# Mutational analysis of an antibody Fv designed against a YfiR family protein

The target was a YfiR family protein from Xanthomonadaceae: MATPAWAQVEEAALKAAFVYNIVAFSNWNRGGSADTLVICANTRSSLDAALVDLGGRRIGQRRIAVRRNTGYAGCDVLVHAGDAKPKPADAATLIICDGCQLPDGVSAVALVREGNRIRFDVDTGSVAVAGISLSSQLLRLARQVL

The starting Fv, with each chain numbered sequentially, was: VH: QVQLQESGPGLVKPSETLSLTCTVSGFSIDFVLLHWVRQAPGKGLEWLGVILGNVFTQYNTPFTSRLTISVDTSKNQFSLKLSSVTAADTAVYYCAREIIGYFDHWGQGTLVTVSS VL: EIVLTQSPDFQSVTPKEKVTITCRASQSGKYGMHWYQQKPDQSPKLLIKHASTLVSGIPSRFSGSGSGTDFTLTINSLEAEDAATYYCQQYNNRSDTFGQGTKLEIK

Modelled complex:
């Protein structure tokens, strides 16, 4: 059965909300006084458009800026297609895949479909490499923690 | 499809606790911002509070001493308790899902009357 | 603390006319304004998100505009089914605020 176009738009919006919540409720250990948190959207799907709606929202003292159709450099967060294999551009980039299976060697978080629900999986080693930490309460909400 | 539905007693006596449950389907409530909003008869919408799993709650300032919002993930439900009610708490109570600053799905609403 | 003030509170309108409803925020929010329609005895329904993005399934006669503190919902050719109360809403600093509502009735 084909998924209606309105359901695809709603699912993309929910995934973007998951990205925001993961980022907003994480602890960022980066130094400096940057006032912008850069999310690079490179999923080549309706999720890219949904992620743009995060622009201007705050994460602590920083505001989110969303970039589309960029390379993998200069990103605090990179959201990529599950079948892509981005090479790590910066050690401090949180890499989130849409629809991959962890571990994949690069992604810290995978957005996954479980029946009619959206969930997320976490690779804690990759989270640590990105220079952030997730609380035990947040990790208990994940489908899988590796 | 996404659905939210409020349930609970329609009549509550003054000074008692108003207790409502919102049951959701079509999504998991574990990691989604969920809100309570009410509407007194003939009046506008009033935001009460928000919950995100066991991670975050926030209440509208006038309600901080009386309001508790909680979640039961095993039942895909979240709830509202409002203590020490008066006639001013008579309203239709809605649960709603937030995506990114907006409410994309609302429950049907349930009227709660506070009357002796 | 953001206060949203809508204008007008009430308007009696003729079908096919253009209707404009405004919402003014007491401070500039960084997010766009969201608009809801509520018919009698129904829950609110989202029409416009982020000031100007029409929600899927909403008729194209509805549009939104504005930035900063001043926002507008427009109905370009009113239909009888559009008689309802309209609310603006803005998220600010982890809290939500609604305007007081604008009731439209058909002449």
């Amino acid at each position: 059965m084909a998924t209606p176009a309105w359901a695809q738009v709603e699912e993309a919006a929910l995934k973007a909300a998951f990205v925001y919540n993961i980022v907003a409720f994480s602890n960022w250990n980066r130094g400096g006084s940057a006032d912008t948190l850069v999310i690079c959207a490179n999923t080549r799907s309706s999720l890219d458009a949904a992620l743009v709606d995060l622009g201007g929202r705050r994460i602590g003292q920083r505001r989110i800026a969303v970039r589309r159709n960029t390379g993998y450099a200069g990103c605090d967060v990179l959201v990529h297609a599950g079948d892509a294999k981005p090479k790590p551009a910066d050690a401090a980039t949180l890499i989130i895949c849409d629809g991959c299976q962890l571990p994949d060697g690069v992604s810290a978080v995978a957005l996954v479909r479980e029946g009619n629900r959206i969930r997320f999986d976490v690779d804690t080693g990759s989270v640590a490499v990105a220079g952030i930490s997730l609380s035990s309460q947040l990790l208990r909400l994940a489908r899988q923690v590796l | 499809q996404v659905q939210l539905q409020e349930s609970g007693p329609g009549l509550v006596k003054p000074s008692e606790t108003l207790s409502l449950t919102c049951t959701v389907s079509g999504f998991s409530i574990d990691f989604v911002l969920l809100h309570w909003v009410r509407q007194a008869p003939g009046k506008g919408l009033e935001w009460l509070g928000v919950i995100l799993g066991n991670v975050f709650t926030q209440y509208n300032t006038p309600f901080t001493s009386r309001l508790t919002i909680s979640v039961d993930t095993s039942k895909n439900q979240f709830s509202l308790k409002l203590s020490s009610v008066t006639a001013a708490d008579t309203a239709v109570y809605y649960c709603a899902r937030e995506i990114i600053g907006y409410f994309d799905h609302w429950g049907q609403g349930t009227l709660v009357t506070v009357s002796s | 603390e953001i206060v949203l003030t809508q204008s007008p509170d009430f308007q009696s309108v003729t079908p096919k006319e253009k209707v404009t409803i405004t919402c003014r925020a007491s401070q500039s929010g960084k997010y766009g304004m969201h608009w809801y329609q509520q018919k009698p005895d129904q829950s609110p329904k989202l029409l416009i998100k982020h000031a100007s993005t029409l929600v899927s399934g909403i008729p194209s006669r509805f549009s939104g505009s504005g930035s900063g503190t001043d926002f507008t919902l427009t109905i370009n050719s009113l239909e009888a089914e559009d008689a309802a109360t309209y609310y603006c809403q803005q998220y600010n600093n982890r809290s939500d605020t609604f305007g007081q509502g604008t009731k439209l009735e058909i002449k």

All structures and outcomes reported here were computational predictions, and none was measured experimentally.

Variant 1. Heavy-chain F31N + light-chain K30E was applied to the starting design, the initial baseline. Phe31 had nestled against target Phe18, Asn21, Ile22, Phe120, Leu138 and Leu141, while Lys30 touched the like-charged target Arg63. Carrying these mutations, the modelled complex appeared far less stable than the baseline. No reliable binding pose emerged, but a small polar asparagine would plausibly suit this largely hydrophobic patch poorly.

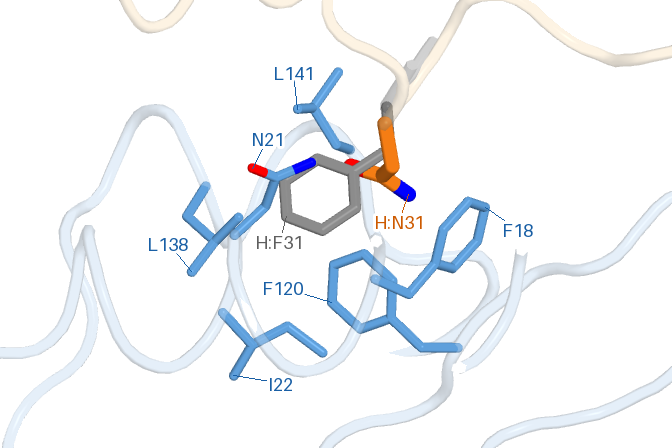
Heavy-chain F31N is shown with the old side chain gray, the new one orange, and target residues including Phe18, Ile22 and Phe120 blue. These views use one predicted model apiece and draw its polar contacts as dashes; only those that persist from model to model count as bonds in the text.

Variant 2. Heavy-chain D30M + F31L replaced Asp30, which had a salt bridge to target Arg119, and the same Phe31. The predicted effect on binding was strongly detrimental. The Fv could not be placed with confidence, and loss of the charge, the ring or both may have been responsible.

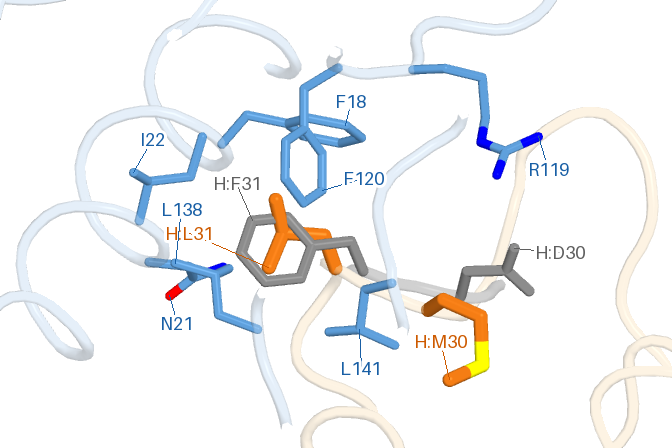
Heavy-chain D30M + F31L is shown with target Phe18, Arg119 and Phe120.

Variant 3. Heavy-chain G26V + light-chain Y91W altered a glycine that grazed target Asn116 and a tyrosine that rested on target Arg57. There was reason to expect much weaker binding. Without a dependable pose, contacts offered no explanation.

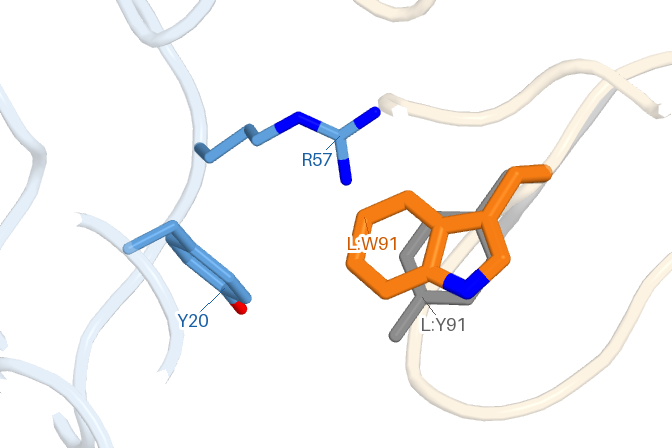
Light-chain Y91W is shown with target Tyr20 and Arg57.

Variant 4. Heavy-chain I99V + I100W changed CDR-H3, where Ile99 had contacted target Ala13 and Leu14, and Ile100 target Ala16, Ala17, Asp53, Leu54 and Arg57. The effect on computed affinity was severely detrimental. The binding mode was unresolved, although tryptophan may have been too bulky for the space between these helical segments.

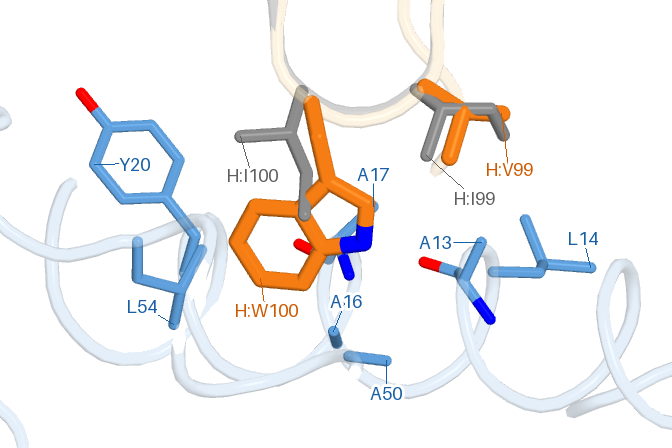
Heavy-chain I99V + I100W is overlaid on the baseline pose beside target Ala13, Leu14, Ala16, Ala17 and Leu54.

Variant 5. Heavy-chain V32L + light-chain K30E replaced a valine touching target Phe18 and the lysine beside target Arg63. With this pair, the modelled complex appeared more stable, and it became the baseline. Leu32 reached target Leu14 as well as Phe18, Glu30 lay against target Arg58, and the heavy-chain Phe31 backbone gained a hydrogen bond to target Asn21. Fuller hydrophobic packing, relief of charge repulsion or both probably outweighed contacts lost elsewhere with target Glu10, Gln137 and the Arg58 backbone. The presence of K30E here pointed to F31N as the likelier liability in variant 1.

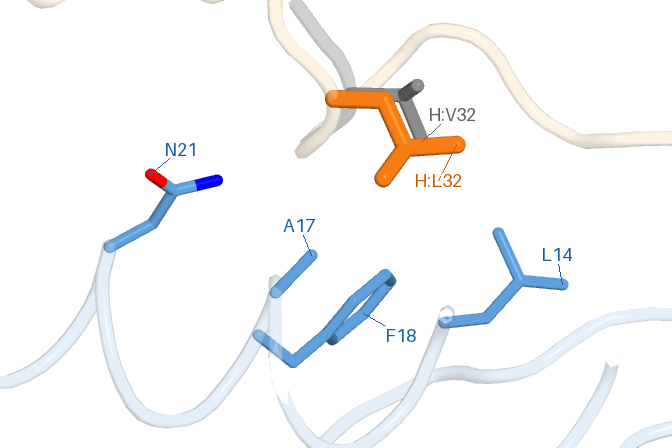
Heavy-chain V32L is shown with target Leu14, Ala17, Phe18 and Asn21.

Variant 6. Heavy-chain L32A + light-chain Y91W shortened the leucine on target Leu14 and Phe18 and enlarged the ring on target Arg57. The effect on predicted binding was highly unfavorable. No trustworthy pose was obtained. Both variants containing Y91W fared badly, suggesting crowding, but neither isolated that mutation.

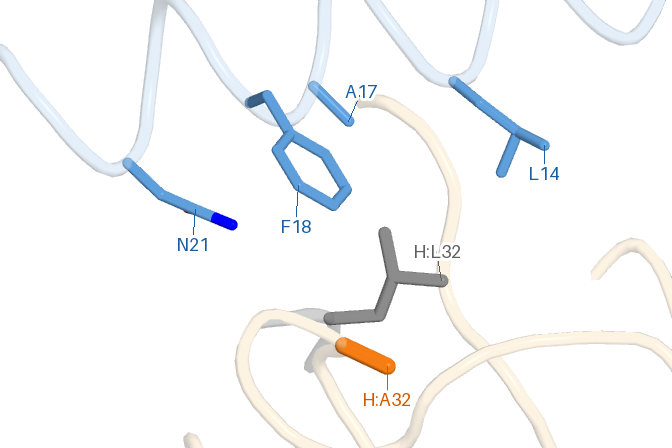
Heavy-chain L32A is overlaid on the baseline pose beside target Leu14 and Phe18.

Variant 7. Light-chain Y91H alone replaced the CDR-L3 tyrosine lying against target Arg57. Binding was expected to be stronger, and the variant became the baseline. His91 formed a hydrogen bond to that arginine, suggesting that a compact ring able to accept such a bond suited the site better than a larger aromatic.

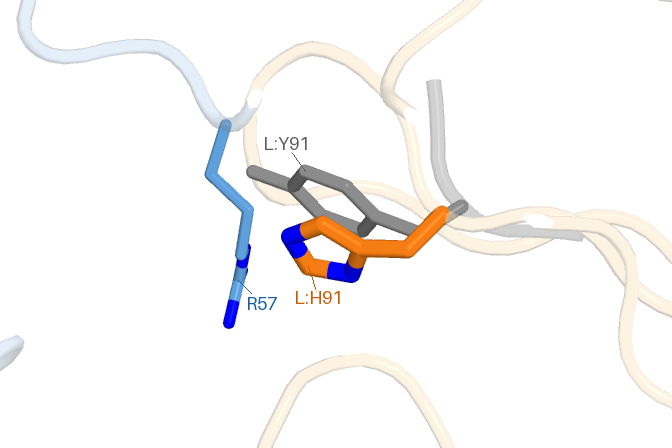
Light-chain Y91H is shown with target Arg57.

Variant 8. Heavy-chain R97N replaced a CDR-H3 arginine that formed a salt bridge with target Glu10 in the baseline. The effect on predicted affinity was sharply detrimental. The pose was uncertain, but a short, neutral asparagine could not supply that ion pair, which probably accounted for the decline.

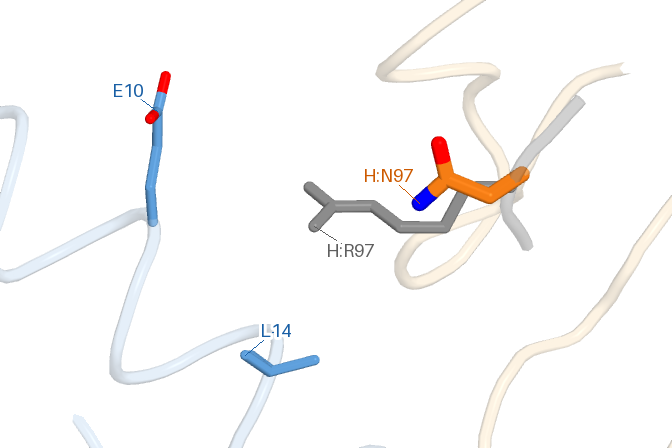
Heavy-chain R97N is shown with target Glu10 and Leu14.

Variant 9. Heavy-chain F56W + G101L enlarged Phe56, which sat on target Phe25, and Gly101, which only brushed target Arg57. Carrying both, the modelled complex appeared less stable than the baseline. Trp56 kept its contact, and Leu101 met target Tyr20 and Arg57. That arginine gained packing and a hydrogen bond with light-chain His50 but lost its bonds to heavy-chain Glu98 and light-chain His91, while heavy-chain Ile100 left target Asp53. The added bulk may have disturbed a more valuable polar network.

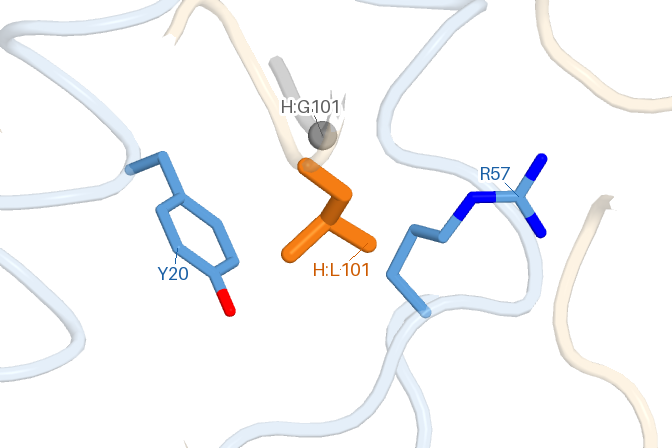
Heavy-chain G101L is shown with target Tyr20 and Arg57.

Variant 10. Heavy-chain L32G + I99L changed the leucine contacting target Leu14 and Phe18 and the isoleucine contacting target Ala13 and Leu14. The computed effect on binding was strongly detrimental. Gly32 made no persistent contact, Leu99 only skimmed target Ala13, Leu14 and Ala17, and heavy-chain Ile100 lost target Ala16. Looser packing along this helix was the likely cause.

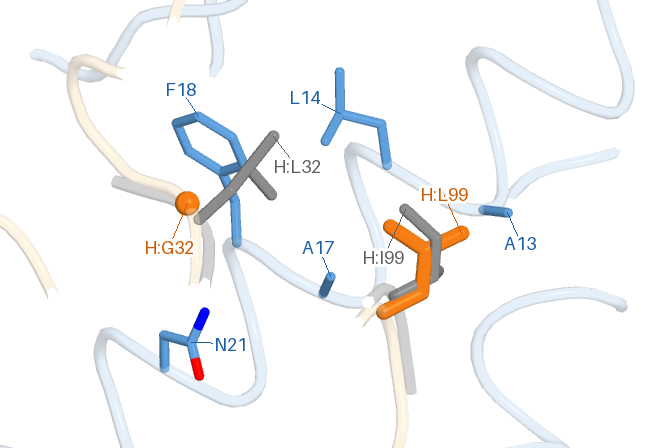
Heavy-chain L32G + I99L is shown with target Ala13, Leu14, Ala17 and Phe18.

Variant 11. Heavy-chain R97W + I99Y put aromatics in place of the arginine paired with target Glu10 and the isoleucine on target Ala13 and Leu14. There was reason to expect far weaker binding. No reliable pose emerged, leaving the lost charge and crowding against the helix as possible explanations.

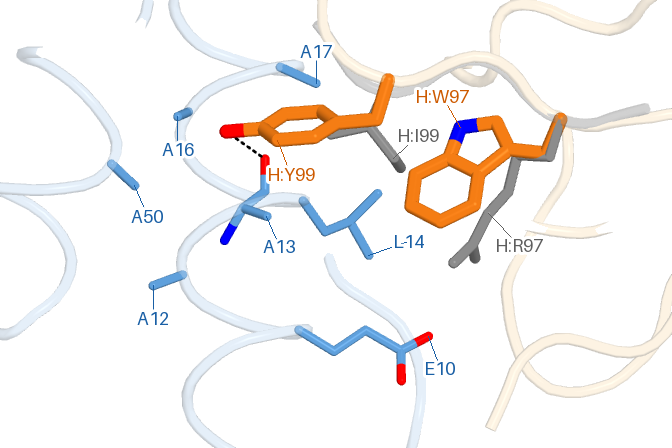
Heavy-chain R97W + I99Y is shown with target Glu10, Ala13 and Leu14.

Variant 12. Heavy-chain F31Y added a hydroxyl to the ring lodged among target Phe18, Asn21, Ile22, Phe120 and Leu141. The effect on modelled affinity was severely detrimental. Tyr31 hydrogen-bonded to target Arg119 and the Leu141 backbone, and heavy-chain Ser28 and Asp30 gained polar contacts with target Arg117. However, the ring no longer packed against target Asn21 and Ile22, and heavy-chain Ile100 lost target Ala16. Accommodating the hydroxyl apparently shifted the ring from its hydrophobic seat, at a cost the new bonds did not repay.

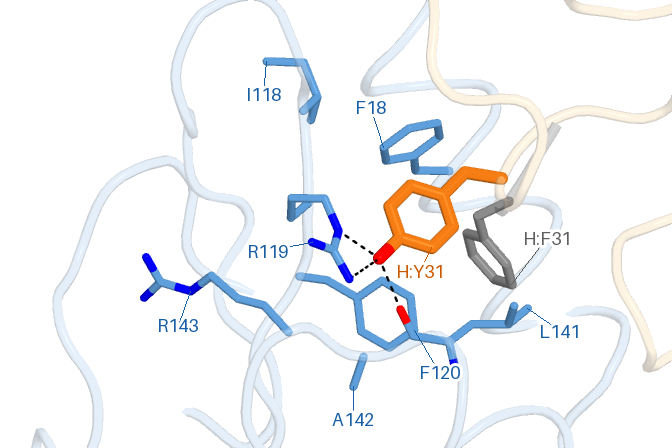
Heavy-chain F31Y is shown with target Phe18, Arg119, Phe120 and Leu141.

Variant 13. Heavy-chain L32V + light-chain E30K restored the starting residues at both positions. Leu32 had contacted target Leu14 and Phe18, and Glu30 by then had a salt bridge to target Arg57. With these reversions, the predicted complex appeared less stable than the baseline. Val32 scarcely reached either hydrophobic partner, and Lys30 again abutted target Arg63, although heavy-chain His105 regained a hydrogen bond to target Glu10. This agreed with variant 5 without separating packing from charge.

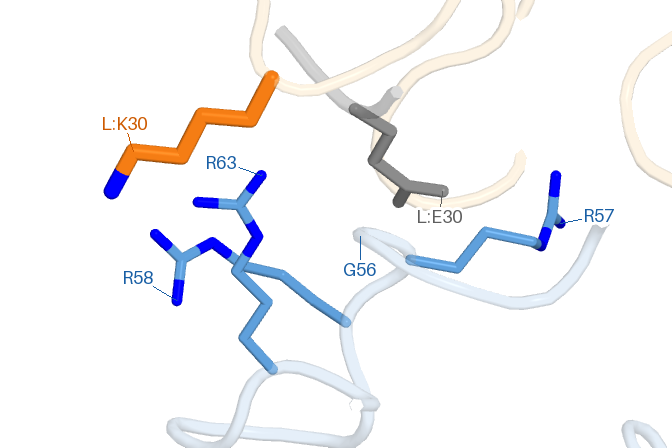
Light-chain E30K is shown with target Arg57, Arg58 and Arg63.

Variant 14. Heavy-chain D104T + light-chain S56L replaced an aspartate near the like-charged target Glu10 and a serine in marginal contact with target Trp6. The predicted effect on binding was highly unfavorable. Thr104 had no consistent contact, and Leu56 packed against the tryptophan. These seemingly helpful changes did not explain the result.

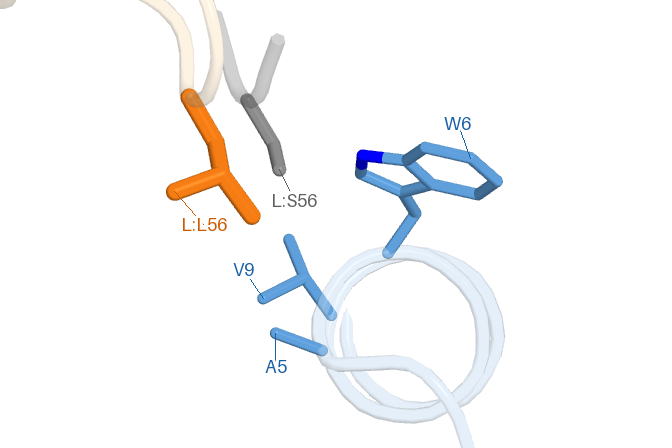
Light-chain S56L is shown with target Ala5, Trp6 and Val9.

Variant 15. Heavy-chain D30E + R97Y changed Asp30, then only lightly touching target Arg117, Arg119 and Leu141, and Arg97, the partner of target Glu10. Binding was expected to be much weaker. The pose shifted, with heavy-chain Glu30 forming a salt bridge to target Arg119 and Tyr97 making no lasting contact. In light of variant 8, loss of the Glu10 pairing was the likelier cause.

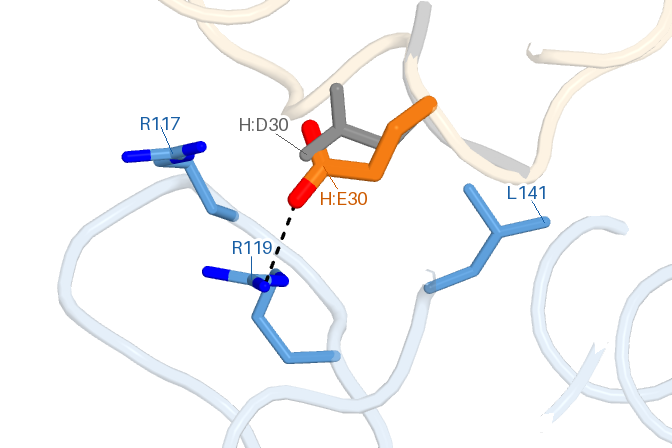
Heavy-chain D30E is shown with target Arg117, Arg119 and Leu141.

Variant 16. Heavy-chain N54D + light-chain E30V replaced a CDR-H2 asparagine lacking stable contacts and the glutamate paired with target Arg57. The effect on predicted affinity was beneficial, and both mutations were kept. Asp54 formed a salt bridge with target Arg140, whereas Val30 had no persistent partner. Light-chain Tyr31 gained contact with target Leu54 and a hydrogen bond to the target Asp53 backbone. Together these gains probably outweighed the lost ion pair, though neither mutation was tested alone.

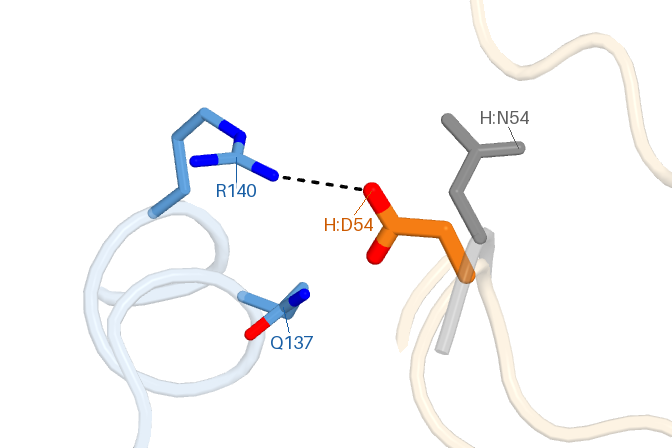
Heavy-chain N54D is shown with target Gln137 and Arg140.

Variant 16 was the best design overall, with a confidently modelled interface and far better predicted binding than the start. It carried heavy-chain V32L + N54D and light-chain K30V + Y91H: VH: QVQLQESGPGLVKPSETLSLTCTVSGFSIDFLLLHWVRQAPGKGLEWLGVILGDVFTQYNTPFTSRLTISVDTSKNQFSLKLSSVTAADTAVYYCAREIIGYFDHWGQGTLVTVSS VL: EIVLTQSPDFQSVTPKEKVTITCRASQSGVYGMHWYQQKPDQSPKLLIKHASTLVSGIPSRFSGSGSGTDFTLTINSLEAEDAATYYCQQHNNRSDTFGQGTKLEIK

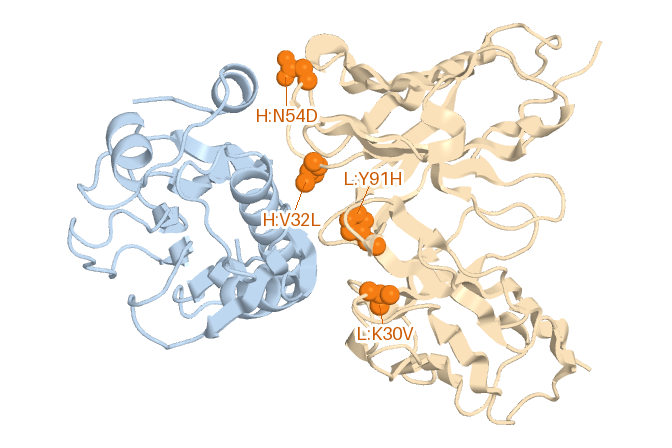
The final complex is shown with the target pale blue, the Fv pale orange, and side chains differing from the start as orange spheres.

Overall, the predictions favored closely fitted hydrophobic side chains against the target's helices. On the heavy chain, these were Phe31 in the patch around target Phe18 and Ile22, Leu32 on target Leu14 and Phe18, and Ile99 and Ile100 along target Ala13 to Ala17. Heavy-chain Leu52, Val55 and Phe56 covered target Phe25. Only Phe31 was probed individually, and even tyrosine was strongly disfavored there.

Around this core, the predictions favored complementary charges: heavy-chain Arg97 for target Glu10, Glu98 for target Arg57, and Asp54 for target Arg140. On the light chain, Tyr31 covered target Asp53, Leu54, Gly56 and Arg57, and histidine was preferred at position 91, although its hydrogen bond was not evident in the final model. Light-chain position 30 did not require an acid, but the better designs lacked lysine there. The changes to avoid were replacing heavy-chain Phe31 or Arg97 and, on the weaker evidence of paired mutations, shrinking heavy-chain position 32 or adding bulk at heavy-chain positions 99 to 101 or light-chain position 91.